The target was the protein MxiK from Shigella sonnei.

Target sequence: MIRMDGIYKKYLSIIFDPAFYINRNRLNLPSELLENGVIRSEINNLIINKYDLNCDIEPLSGVTAMFVANWNLLPAVAYFIGSQESRLINHSEMVISYYGGKISKQGEAAIRSGFWHLIAWKENISVGIYERINLLFNPIALEGNYTPVERNLSRLNEGMQYAKRHFTGIQTSCL

Starting minibinder sequence: MKERAFELIKSLPKFEGGEHKEFYEELEEIIKEFNAEIPEKFKDDEERLEKAYEKLKELLEKFI

Structure prediction before any mutation:
Amino acid sequence: MIRMDGIYKKYLSIIFDPAFYINRNRLNLPSELLENGVIRSEINNLIINKYDLNCDIEPLSGVTAMFVANWNLLPAVAYFIGSQESRLINHSEMVISYYGGKISKQGEAAIRSGFWHLIAWKENISVGIYERINLLFNPIALEGNYTPVERNLSRLNEGMQYAKRHFTGIQTSCL
Amino acid sequence: MKERAFELIKSLPKFEGGEHKEFYEELEEIIKEFNAEIPEKFKDDEERLEKAYEKLKELLEKFI
């Protein structure tokens, strides 16, 4: 039960506390501001208003739970999914992308393609979660032509597993 | 409202250069314009604090 309580608390945090995970290129403010609870609340209200975010809480189930559980990994998931034909995924570039840094044009194209595979799940995830996915990404990386793709659970699952393996190693050794 | 503005003023160090220069410069202008030497007890100056708070919200929004 603690694990389910933990994932539900994460769900609420994603809905009401976007300042915690919003891509740094979308929030050009000193990080010290987020340490103050009053200021953080105002920043969150401003983000919710700017992006017209839905704050209704739908049941946490199915694919929504997958997105919530892997929320901060979704940029790496997009990178992996978008570069599926390459066996030599650039691990350093994936780390840089995960932290919102500059990457190659090929890496940006991979993230954009992977992002399309994430948002293909629009009809199967809660509205609040769907609306917040793009906040995880540098808006410049998402610029470009969009072609709708079909949902692919196997690909989504593979991307999430890949991201877990590689970022767990990075966080313990490199950071 | 006045506690919100007061907490912001207390929580931010003076600008000493570096990242976010534009934000800190504009924050200092807000403080100067609306009394950078605000007394510790703000009950008698609630209107001034409300104005400072609204200017702070406008500043935050500019960088989001």
């Amino acid at each position: 039960m603690i694990r389910m309580d933990g994932i539900y608390k994460k769900y609420l945090s994603i809905i009401f506390d976007p300042a915690f995970y919003i891509n740094r290129n979308r929030l050009n403010l000193p990080s010290e501001l987020l340490e103050n609870g009053v200021i953080r609340s105002e920043i969150n209200n401003l983000i919710i208003n700017k992006y017209d975010l839905n704050c209704d809480i739908e049941p946490l189930s199915g694919v929504t739970a997958m997105f919530v559980a892997n929320w901060n990994l979704l940029p790496a998931v997009a990178y992996f999914i978008g570069s599926q034909e390459s066996r030599l995924i650039n691990h350093s570039e994936m780390v840089i992308s995960y932290y919102g840094g500059k990457i190659s044009k090929q890496g940006e194209a991979a993230i954009r393609s992977g992002f399309w595979h994430l948002i293909a799940w629009k009809e199967n995830i809660s509205v609040g979660i769907y609306e917040r996915i793009n906040l995880l990404f540098n808006p410049i990386a998402l610029e470009g032509n969009y072609t709708p793709v079909e949902r692919n659970l196997s690909r989504l699952n593979e991307g999430m597993q890949y991201a877990k393996r590689h970022f767990t190693g990075i966080q313990t050794s490199c950071l | 409202m006045k506690e919100r503005a007061f907490e912001l003023i207390k929580s931010l160090p003076k600008f000493e250069g570096g990242e976010h220069k534009e934000f800190y410069e504009e924050l200092e202008e807000i403080i100067k314009e609306f009394n950078a030497e605000i007394p510790e007890k703000f009950k008698d100056d609630e209107e001034r604090l409300e104005k400072a708070y609204e200017k702070l919200k406008e500043l935050l929004e500019k960088f989001i």

Nothing was measured in a laboratory: every structure and every outcome below was a computed prediction.

The predicted outcome of R4F was no real change in binding. Arg4, in the binder's first helix, had rested against the target's Val38 and formed a salt bridge with Glu42. Phenylalanine gave up the charge pair and lay against the target's Ile39 and Glu42, while the binder's Glu7 gained a hydrogen bond to Asn36. The new contacts may have offset the lost ones. The starting sequence remained the working design.

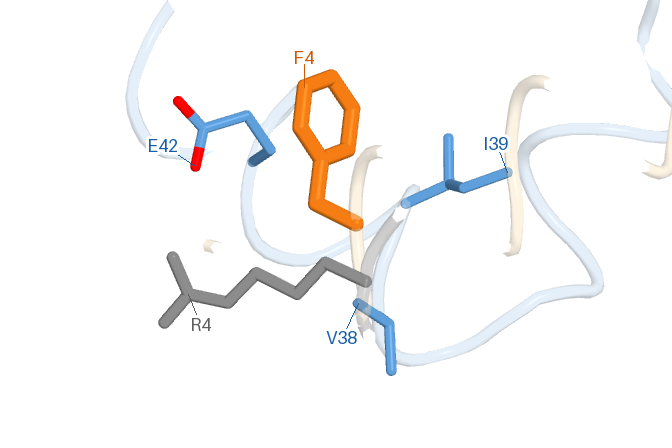
R4F is shown with the old side chain in gray, the new one in orange, and the target's Val38, Ile39 and Glu42 in blue. Throughout, dashed lines are the polar contacts of just the one model drawn; the text goes by what most predictions agree on, which may be fewer bonds.

Variant L8I+F23W, assessed against the target, gave essentially no change in predicted affinity. In the binder's second helix, tryptophan covered the same target residues as Phe23 had, Leu29, Pro30 and Leu33, suggesting that this nonpolar patch had room for a larger ring. In the first helix, Leu8 had touched the target's Ile39, whereas isoleucine only grazed Asn36. Neither change was kept.

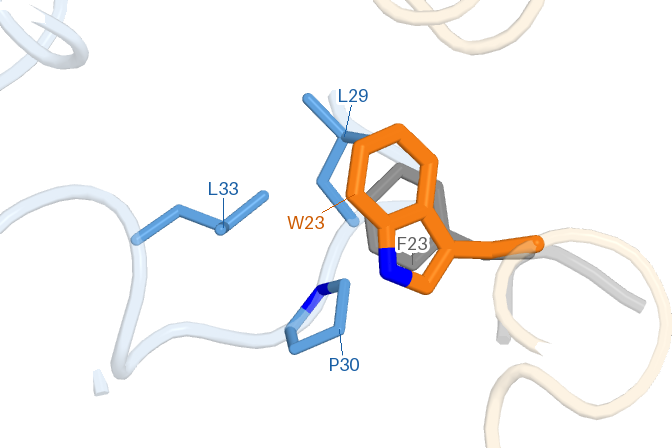
F23W is shown with the target's Leu29, Pro30 and Leu33.

For E7M+H20M, the prediction in short was worse binding. The binder's loop residue His20 had lain along the target's Asn28, Leu29 and Pro30 and hydrogen-bonded to Asn28. Methionine kept those neighbors but lost the bond. Met7 reached the target's Val38, where Glu7 had made no lasting contact. Removing a polar partner for Asn28 may have mattered, but the two changes were not separated, and both were discarded.

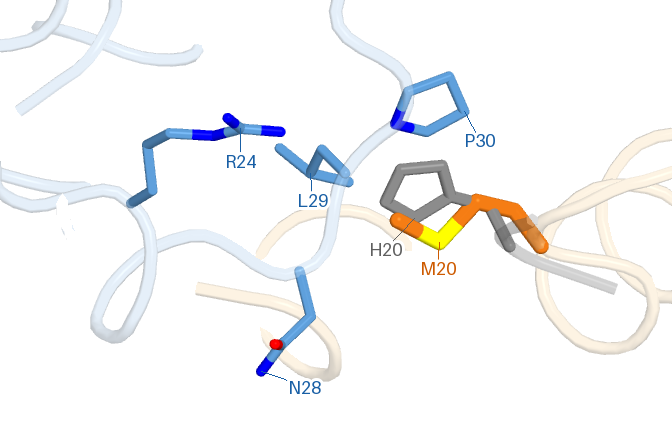
H20M is shown with the target's Arg24, Asn28, Leu29 and Pro30.

Following E7I+F63T, the target was expected to be bound far worse than by the working design. Phe63, at the end of the binder's third helix, had covered the target's Leu29 and shared a backbone hydrogen bond with Asn28. The variant could not be placed reliably on the target, so there were no new contacts to interpret. Threonine is small and branched in a way that suits helices poorly, which offered one explanation, although Ile7 could also have contributed. The pair was dropped.

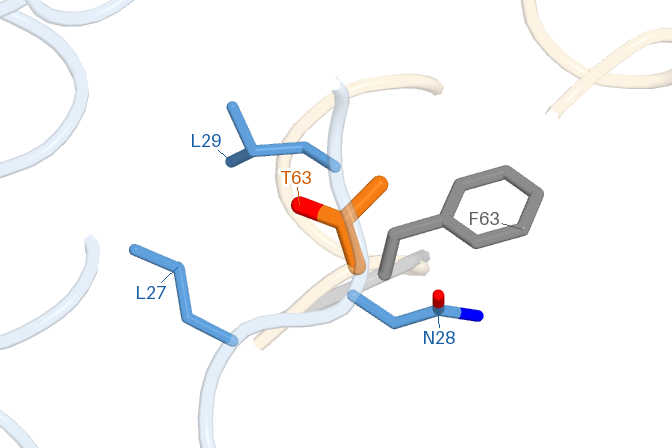
F63T is shown with the target's Leu27, Asn28 and Leu29.

The E7R+F42Y variant showed about the same predicted binding. Neither binder position, 7 in the first helix or 42 in a loop, held a steady contact with the target before or after. The hydrogen bond from the binder's His20 to the target's Asn28 disappeared without evident cost, a sign that this bond alone was not decisive. The working design stayed as it was.

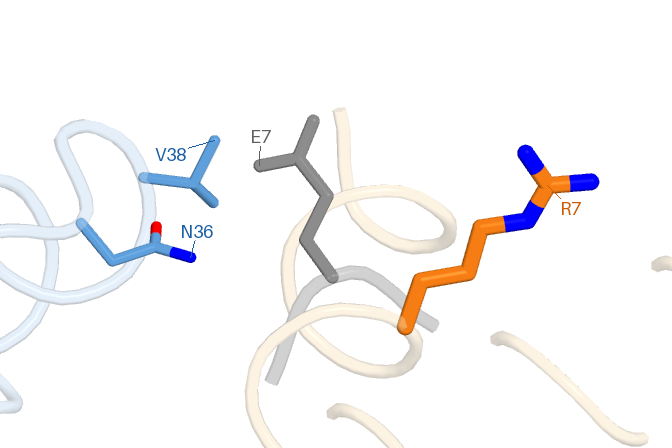
E7R is shown with the target's Asn36 and Val38.

The computed outcome of I64M was no appreciable change in binding. The binder's last residue, Ile64, had nestled among the target's Leu27, Leu29, Ile43, Leu46 and Ile47, with its backbone hydrogen-bonded to Lys50. Methionine retained only Leu27, Leu46 and Ile47, but the binder's Leu56 and Leu60 now reached the target's Ile39. A flexible nonpolar chain seemed an adequate substitute in this hydrophobic pocket, though it was not adopted.

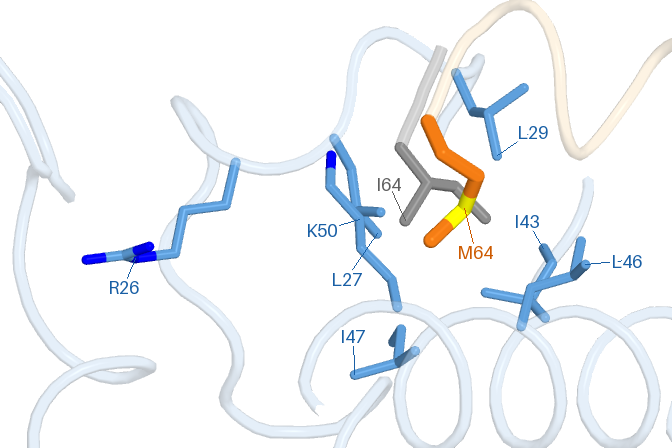
I64M is shown with the target's Arg26, Leu27, Leu29, Ile43, Leu46, Ile47 and Lys50.

Variant F63Q, modelled against the target, lost affinity. Glutamine preserved the backbone bond to the target's Asn28, added another hydrogen bond to it, and still touched Leu29. However, the binder's His20 lost its own bond to Asn28, and Leu60 parted from the target's Leu29 and Ile43. A polar amide was probably a poorer cover for Leu29 than an aromatic ring, despite the extra bond. Phe63 was retained.

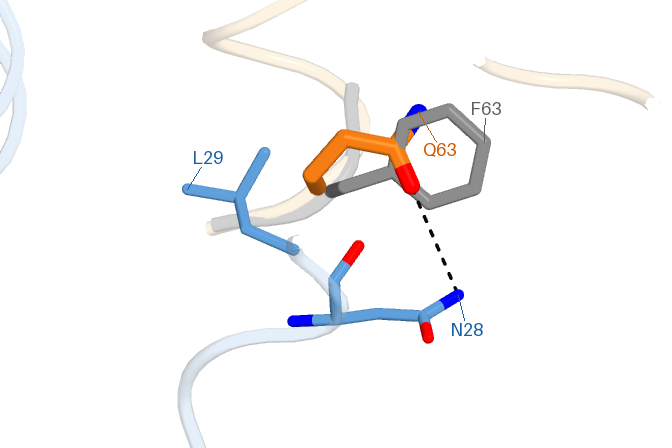
F63Q is shown with the target's Asn28 and Leu29.

In brief, K14E+H20R was predicted to bind worse. Binder position 14 had no stable contact with either side chain. Arg20 stayed against the target's Leu29 and Pro30 and formed a salt bridge with Glu32, but it left Asn28 and brought its positive charge near the target's Arg24. The binder's Glu16 also came close to the similarly charged Glu32. These repulsions and the lost contact may have outweighed the salt bridge, and neither change was carried forward.

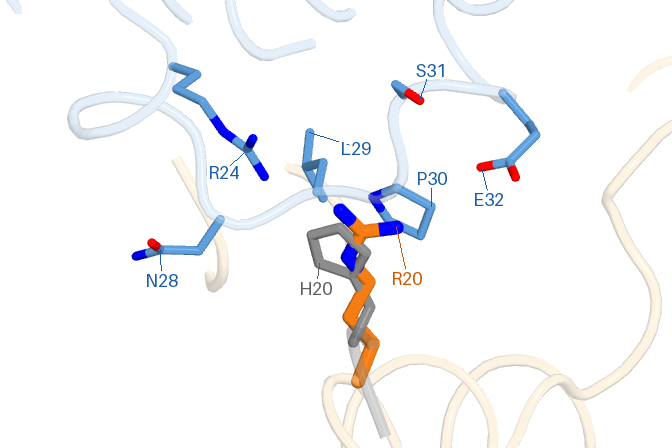
H20R is shown with the target's Arg24, Asn28, Leu29, Pro30, Ser31 and Glu32.

The L12M+H20N variant showed better predicted binding. Leu12, in the binder's first helix, had only brushed the target's Leu33, whereas methionine settled against Ile39. Asn20 touched the target's Pro30 and hydrogen-bonded to the backbone of Asn28. More of the first helix also engaged, with Leu8, Ser11 and Pro13 meeting the target's Glu42, Ile39 and Glu32, respectively. This broader contact plausibly explained the gain, although the variant could not assign it to either change. It became the working design.

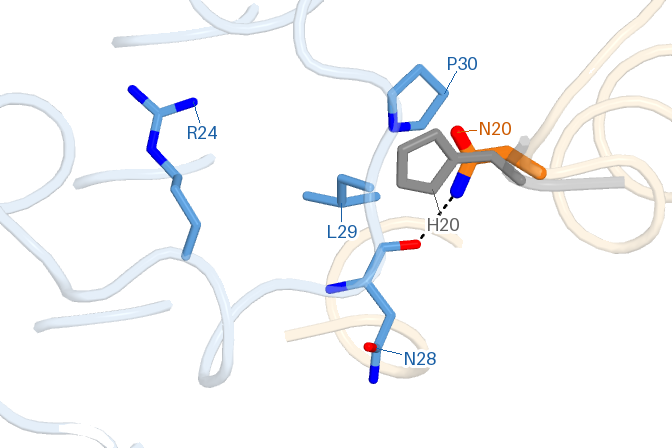
H20N is shown with the target's Arg24, Asn28, Leu29 and Pro30.

Following P13L, the target was expected to be bound about as well as by the working design. Pro13, late in the binder's first helix, had touched the target's Glu32 and Leu33. Leucine made no lasting contact, but the binder's Phe15 took over both partners and Ser11 reached the target's Val38. The exchange appeared roughly even, and proline stayed.

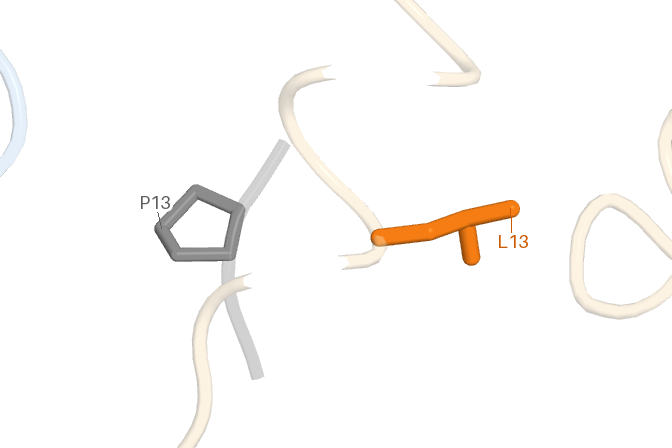
P13L is shown with the old binder laid onto the new pose and no target residue near enough to draw.

The predicted outcome of L8S was a loss of binding. The binder's Leu8 had spanned Val38, Ile39 and Glu42 on a target helix. Serine hydrogen-bonded to the target's Asn36 instead, and although the binder's Ala5 moved onto Val38 and Ile39, its Ser11 and Met12 both left Ile39. A small polar group apparently could not hold the first helix in place over this largely nonpolar surface. Leucine was kept.

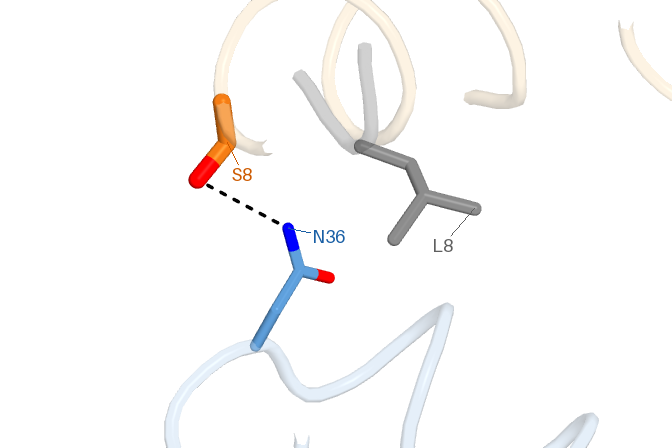
L8S is shown with the target's Asn36, the old binder laid onto the new pose.

Variant P13E+N20H, set against the target, had much the same computed affinity. Glu13 made no steady contact, and the binder's Phe15 again took up the target's Glu32 and Leu33. The restored His20 lay against the target's Leu29 and Pro30 without bonding to Asn28, and the binder's Tyr24 lost a hydrogen bond to Glu32. Asparagine thus seemed dispensable at position 20, at least alongside Glu13. The working design was unchanged.

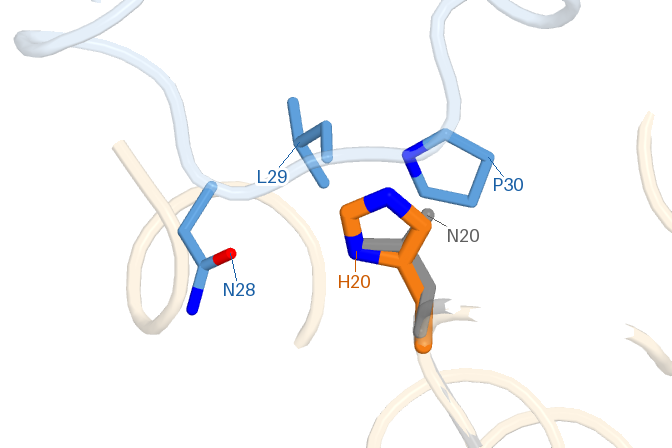
N20H is shown with the target's Asn28, Leu29 and Pro30.

For I64W, the prediction came down to far worse binding. The binder's Ile64 had fitted among the target's Leu27, Leu29, Ile43 and Leu46, and with tryptophan no trustworthy arrangement of the complex emerged. Since methionine had been tolerated here, the likely difficulty was a rigid double ring too bulky for the pocket. The change was rejected.

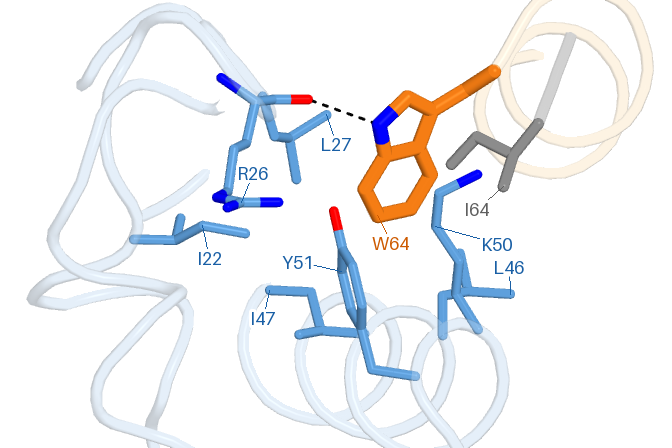
I64W is shown with the target's Ile22, Arg26, Leu27, Leu46, Ile47, Lys50 and Tyr51, the old binder laid onto the new pose.

The M12L variant showed poorer predicted binding. Back at binder position 12, leucine only skimmed the target's Glu32 and Leu33, and the target's Ile39 lost its contacts with binder positions 8, 11 and 12. This reversal isolated one half of the earlier L12M+H20N pair and indicated that methionine mattered, perhaps because its longer, unbranched chain could reach Ile39. Met12 remained.

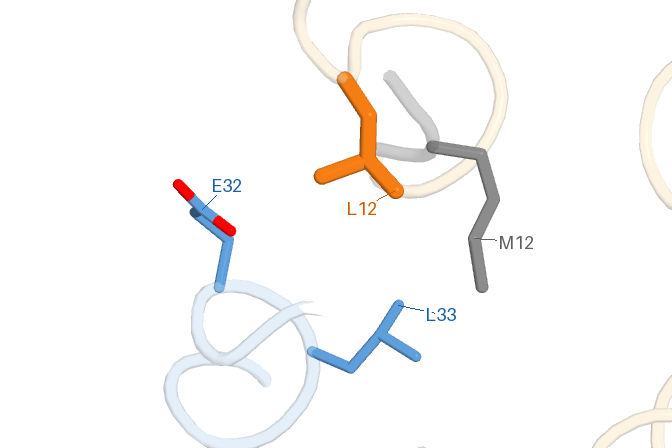
M12L is shown with the target's Glu32 and Leu33, the old binder laid onto the new pose.

The computed outcome of P13A was a gain in binding. Alanine gave up proline's contacts with the target's Glu32 and Leu33, which passed to the binder's Phe15, while Ser11 reached the target's Val38. The same shifts had accompanied leucine and glutamate without benefit, so contacts alone did not explain the result. Alanine may have suited the end of the helix by removing proline's backbone constraint without adding bulk or charge. P13A joined the working design.

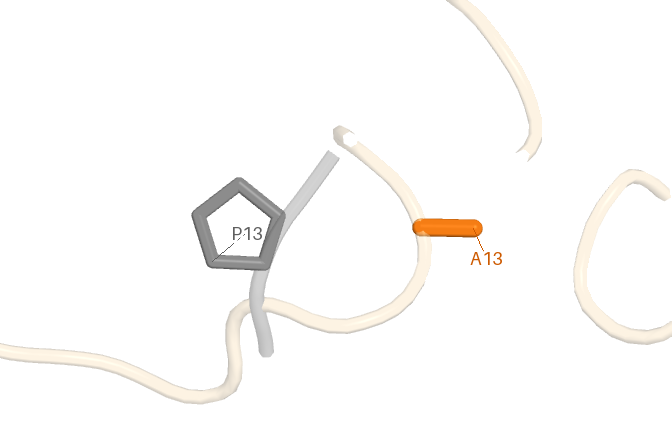
P13A is shown with the old binder laid onto the new pose and no target residue within drawing range.

Following E16Q, the target was expected to be bound slightly better than by the working design. This binder loop position made no persistent contact in either form, so the interface offered no direct explanation. Removing a negative charge might have eased a weak repulsion from the target's Glu32, which Glu16 had approached in an earlier variant. The change was carried forward.

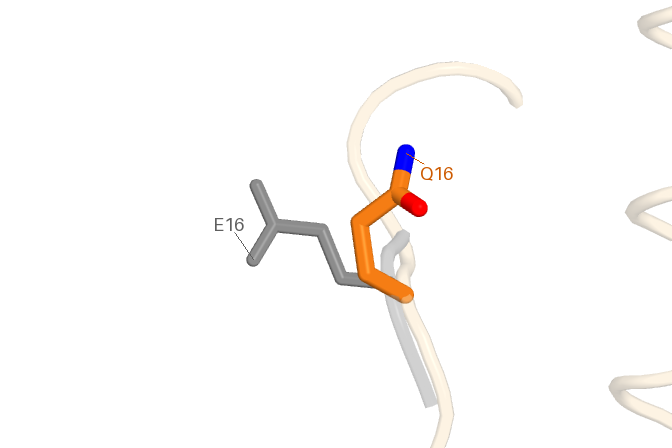
E16Q is shown with no target residue close enough to draw.

Variant K14E, evaluated against the target, gave no real change in predicted affinity. Neither lysine nor glutamate at this position in the binder's first helix engaged the target steadily. Its tolerance of a charge reversal suggested that H20R had caused the earlier loss with K14E+H20R, although the surrounding sequence now differed. Lys14 was left in place.

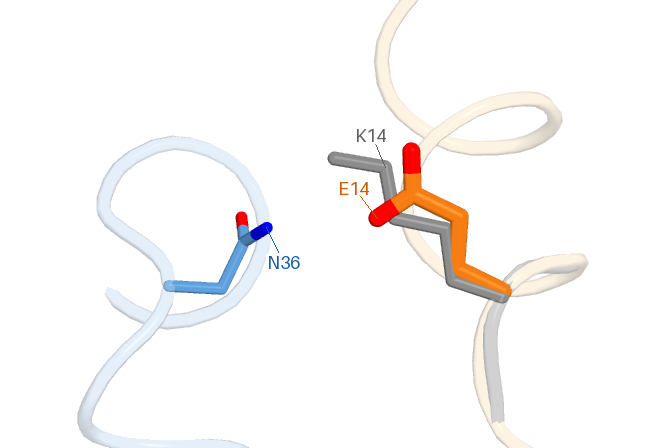
K14E is shown with the target's Asn36.

Put briefly, F15V+N35P was predicted to weaken binding. Phe15, in the loop after the binder's first helix, had stretched across the target's Glu32, Leu33 and Ile39, whereas the smaller valine reached only Leu33. Binder position 35 lay in another loop and had no steady target contact before or after. Either the reduced coverage or a backbone strained by proline could have been responsible, and both changes were set aside.

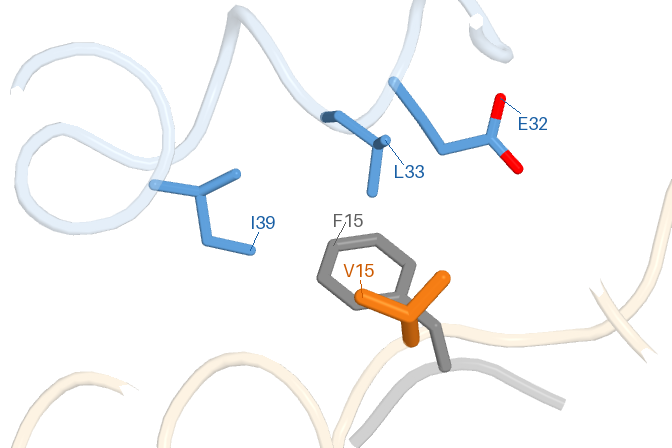
F15V is shown with the target's Glu32, Leu33 and Ile39.

The A13L+F15V variant showed essentially unchanged predicted binding. Binder position 13 stayed out of contact, and Val15 again kept only the target's Leu33. This time the binder's Ser11 hydrogen-bonded to the target's Asn36, and the binder's Glu19 touched Pro30 and bonded to the backbone of Ser31 on the target. These additions may have compensated for the missing ring, or Pro35 may have caused the previous loss. The variant was not adopted.

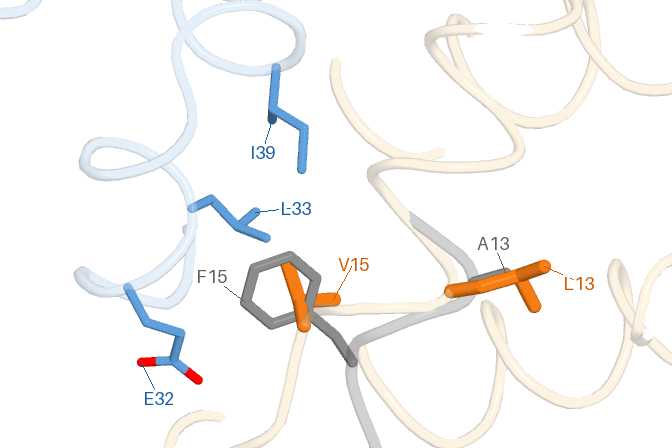
A13L+F15V is shown with the target's Glu32, Leu33 and Ile39.

The best design overall therefore carried L12M+P13A+E16Q+H20N. It had a confidently modelled interface and was predicted to bind far better than the starting minibinder.

Final sequence: MKERAFELIKSMAKFQGGENKEFYEELEEIIKEFNAEIPEKFKDDEERLEKAYEKLKELLEKFI

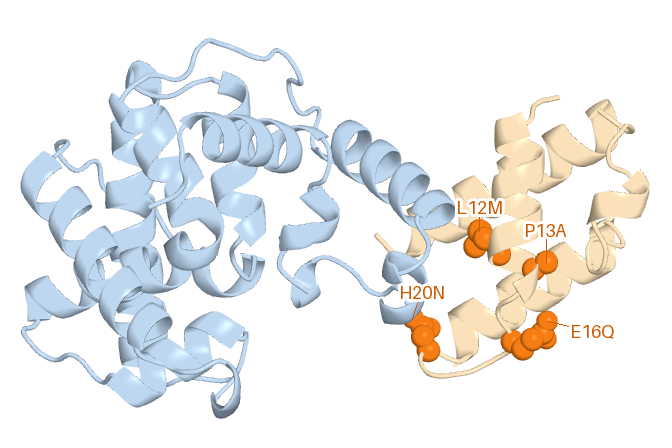
The whole final complex is shown with the target in pale blue, the binder in pale orange, and the side chains that differ from the start as orange spheres.

Taken together, the predictions favored a binder that covered the nonpolar surface of MxiK with well-fitted hydrophobic side chains. Around the target's Val38 and Ile39, they favored an aliphatic residue such as leucine at binder position 8 and methionine at 12, supported by Ser11. Over the target's Leu29, Pro30 and Leu33, either phenylalanine or tryptophan served at binder position 23, and phenylalanine was preferred at 63, against Leu29. The binder's Phe15 extended this cover but was not always needed. The target pocket lined by Leu27, Ile43 and Leu46 accepted isoleucine or methionine at binder position 64, with Leu60 alongside.

Polar contacts bordered this core. Asparagine or histidine at binder position 20 suited the target's Asn28 loop, the binder's Tyr24 bonded to the target's Glu32, and its Tyr53 and replaceable Arg4 paired with the target's Glu42. Just outside the interface, the predictions favored alanine at binder position 13 and, slightly, glutamine at 16. They argued against small or polar replacements at 8 and 63, leucine at 12 and tryptophan at 64, and, less certainly because they were tried only in pairs, methionine or arginine at 20.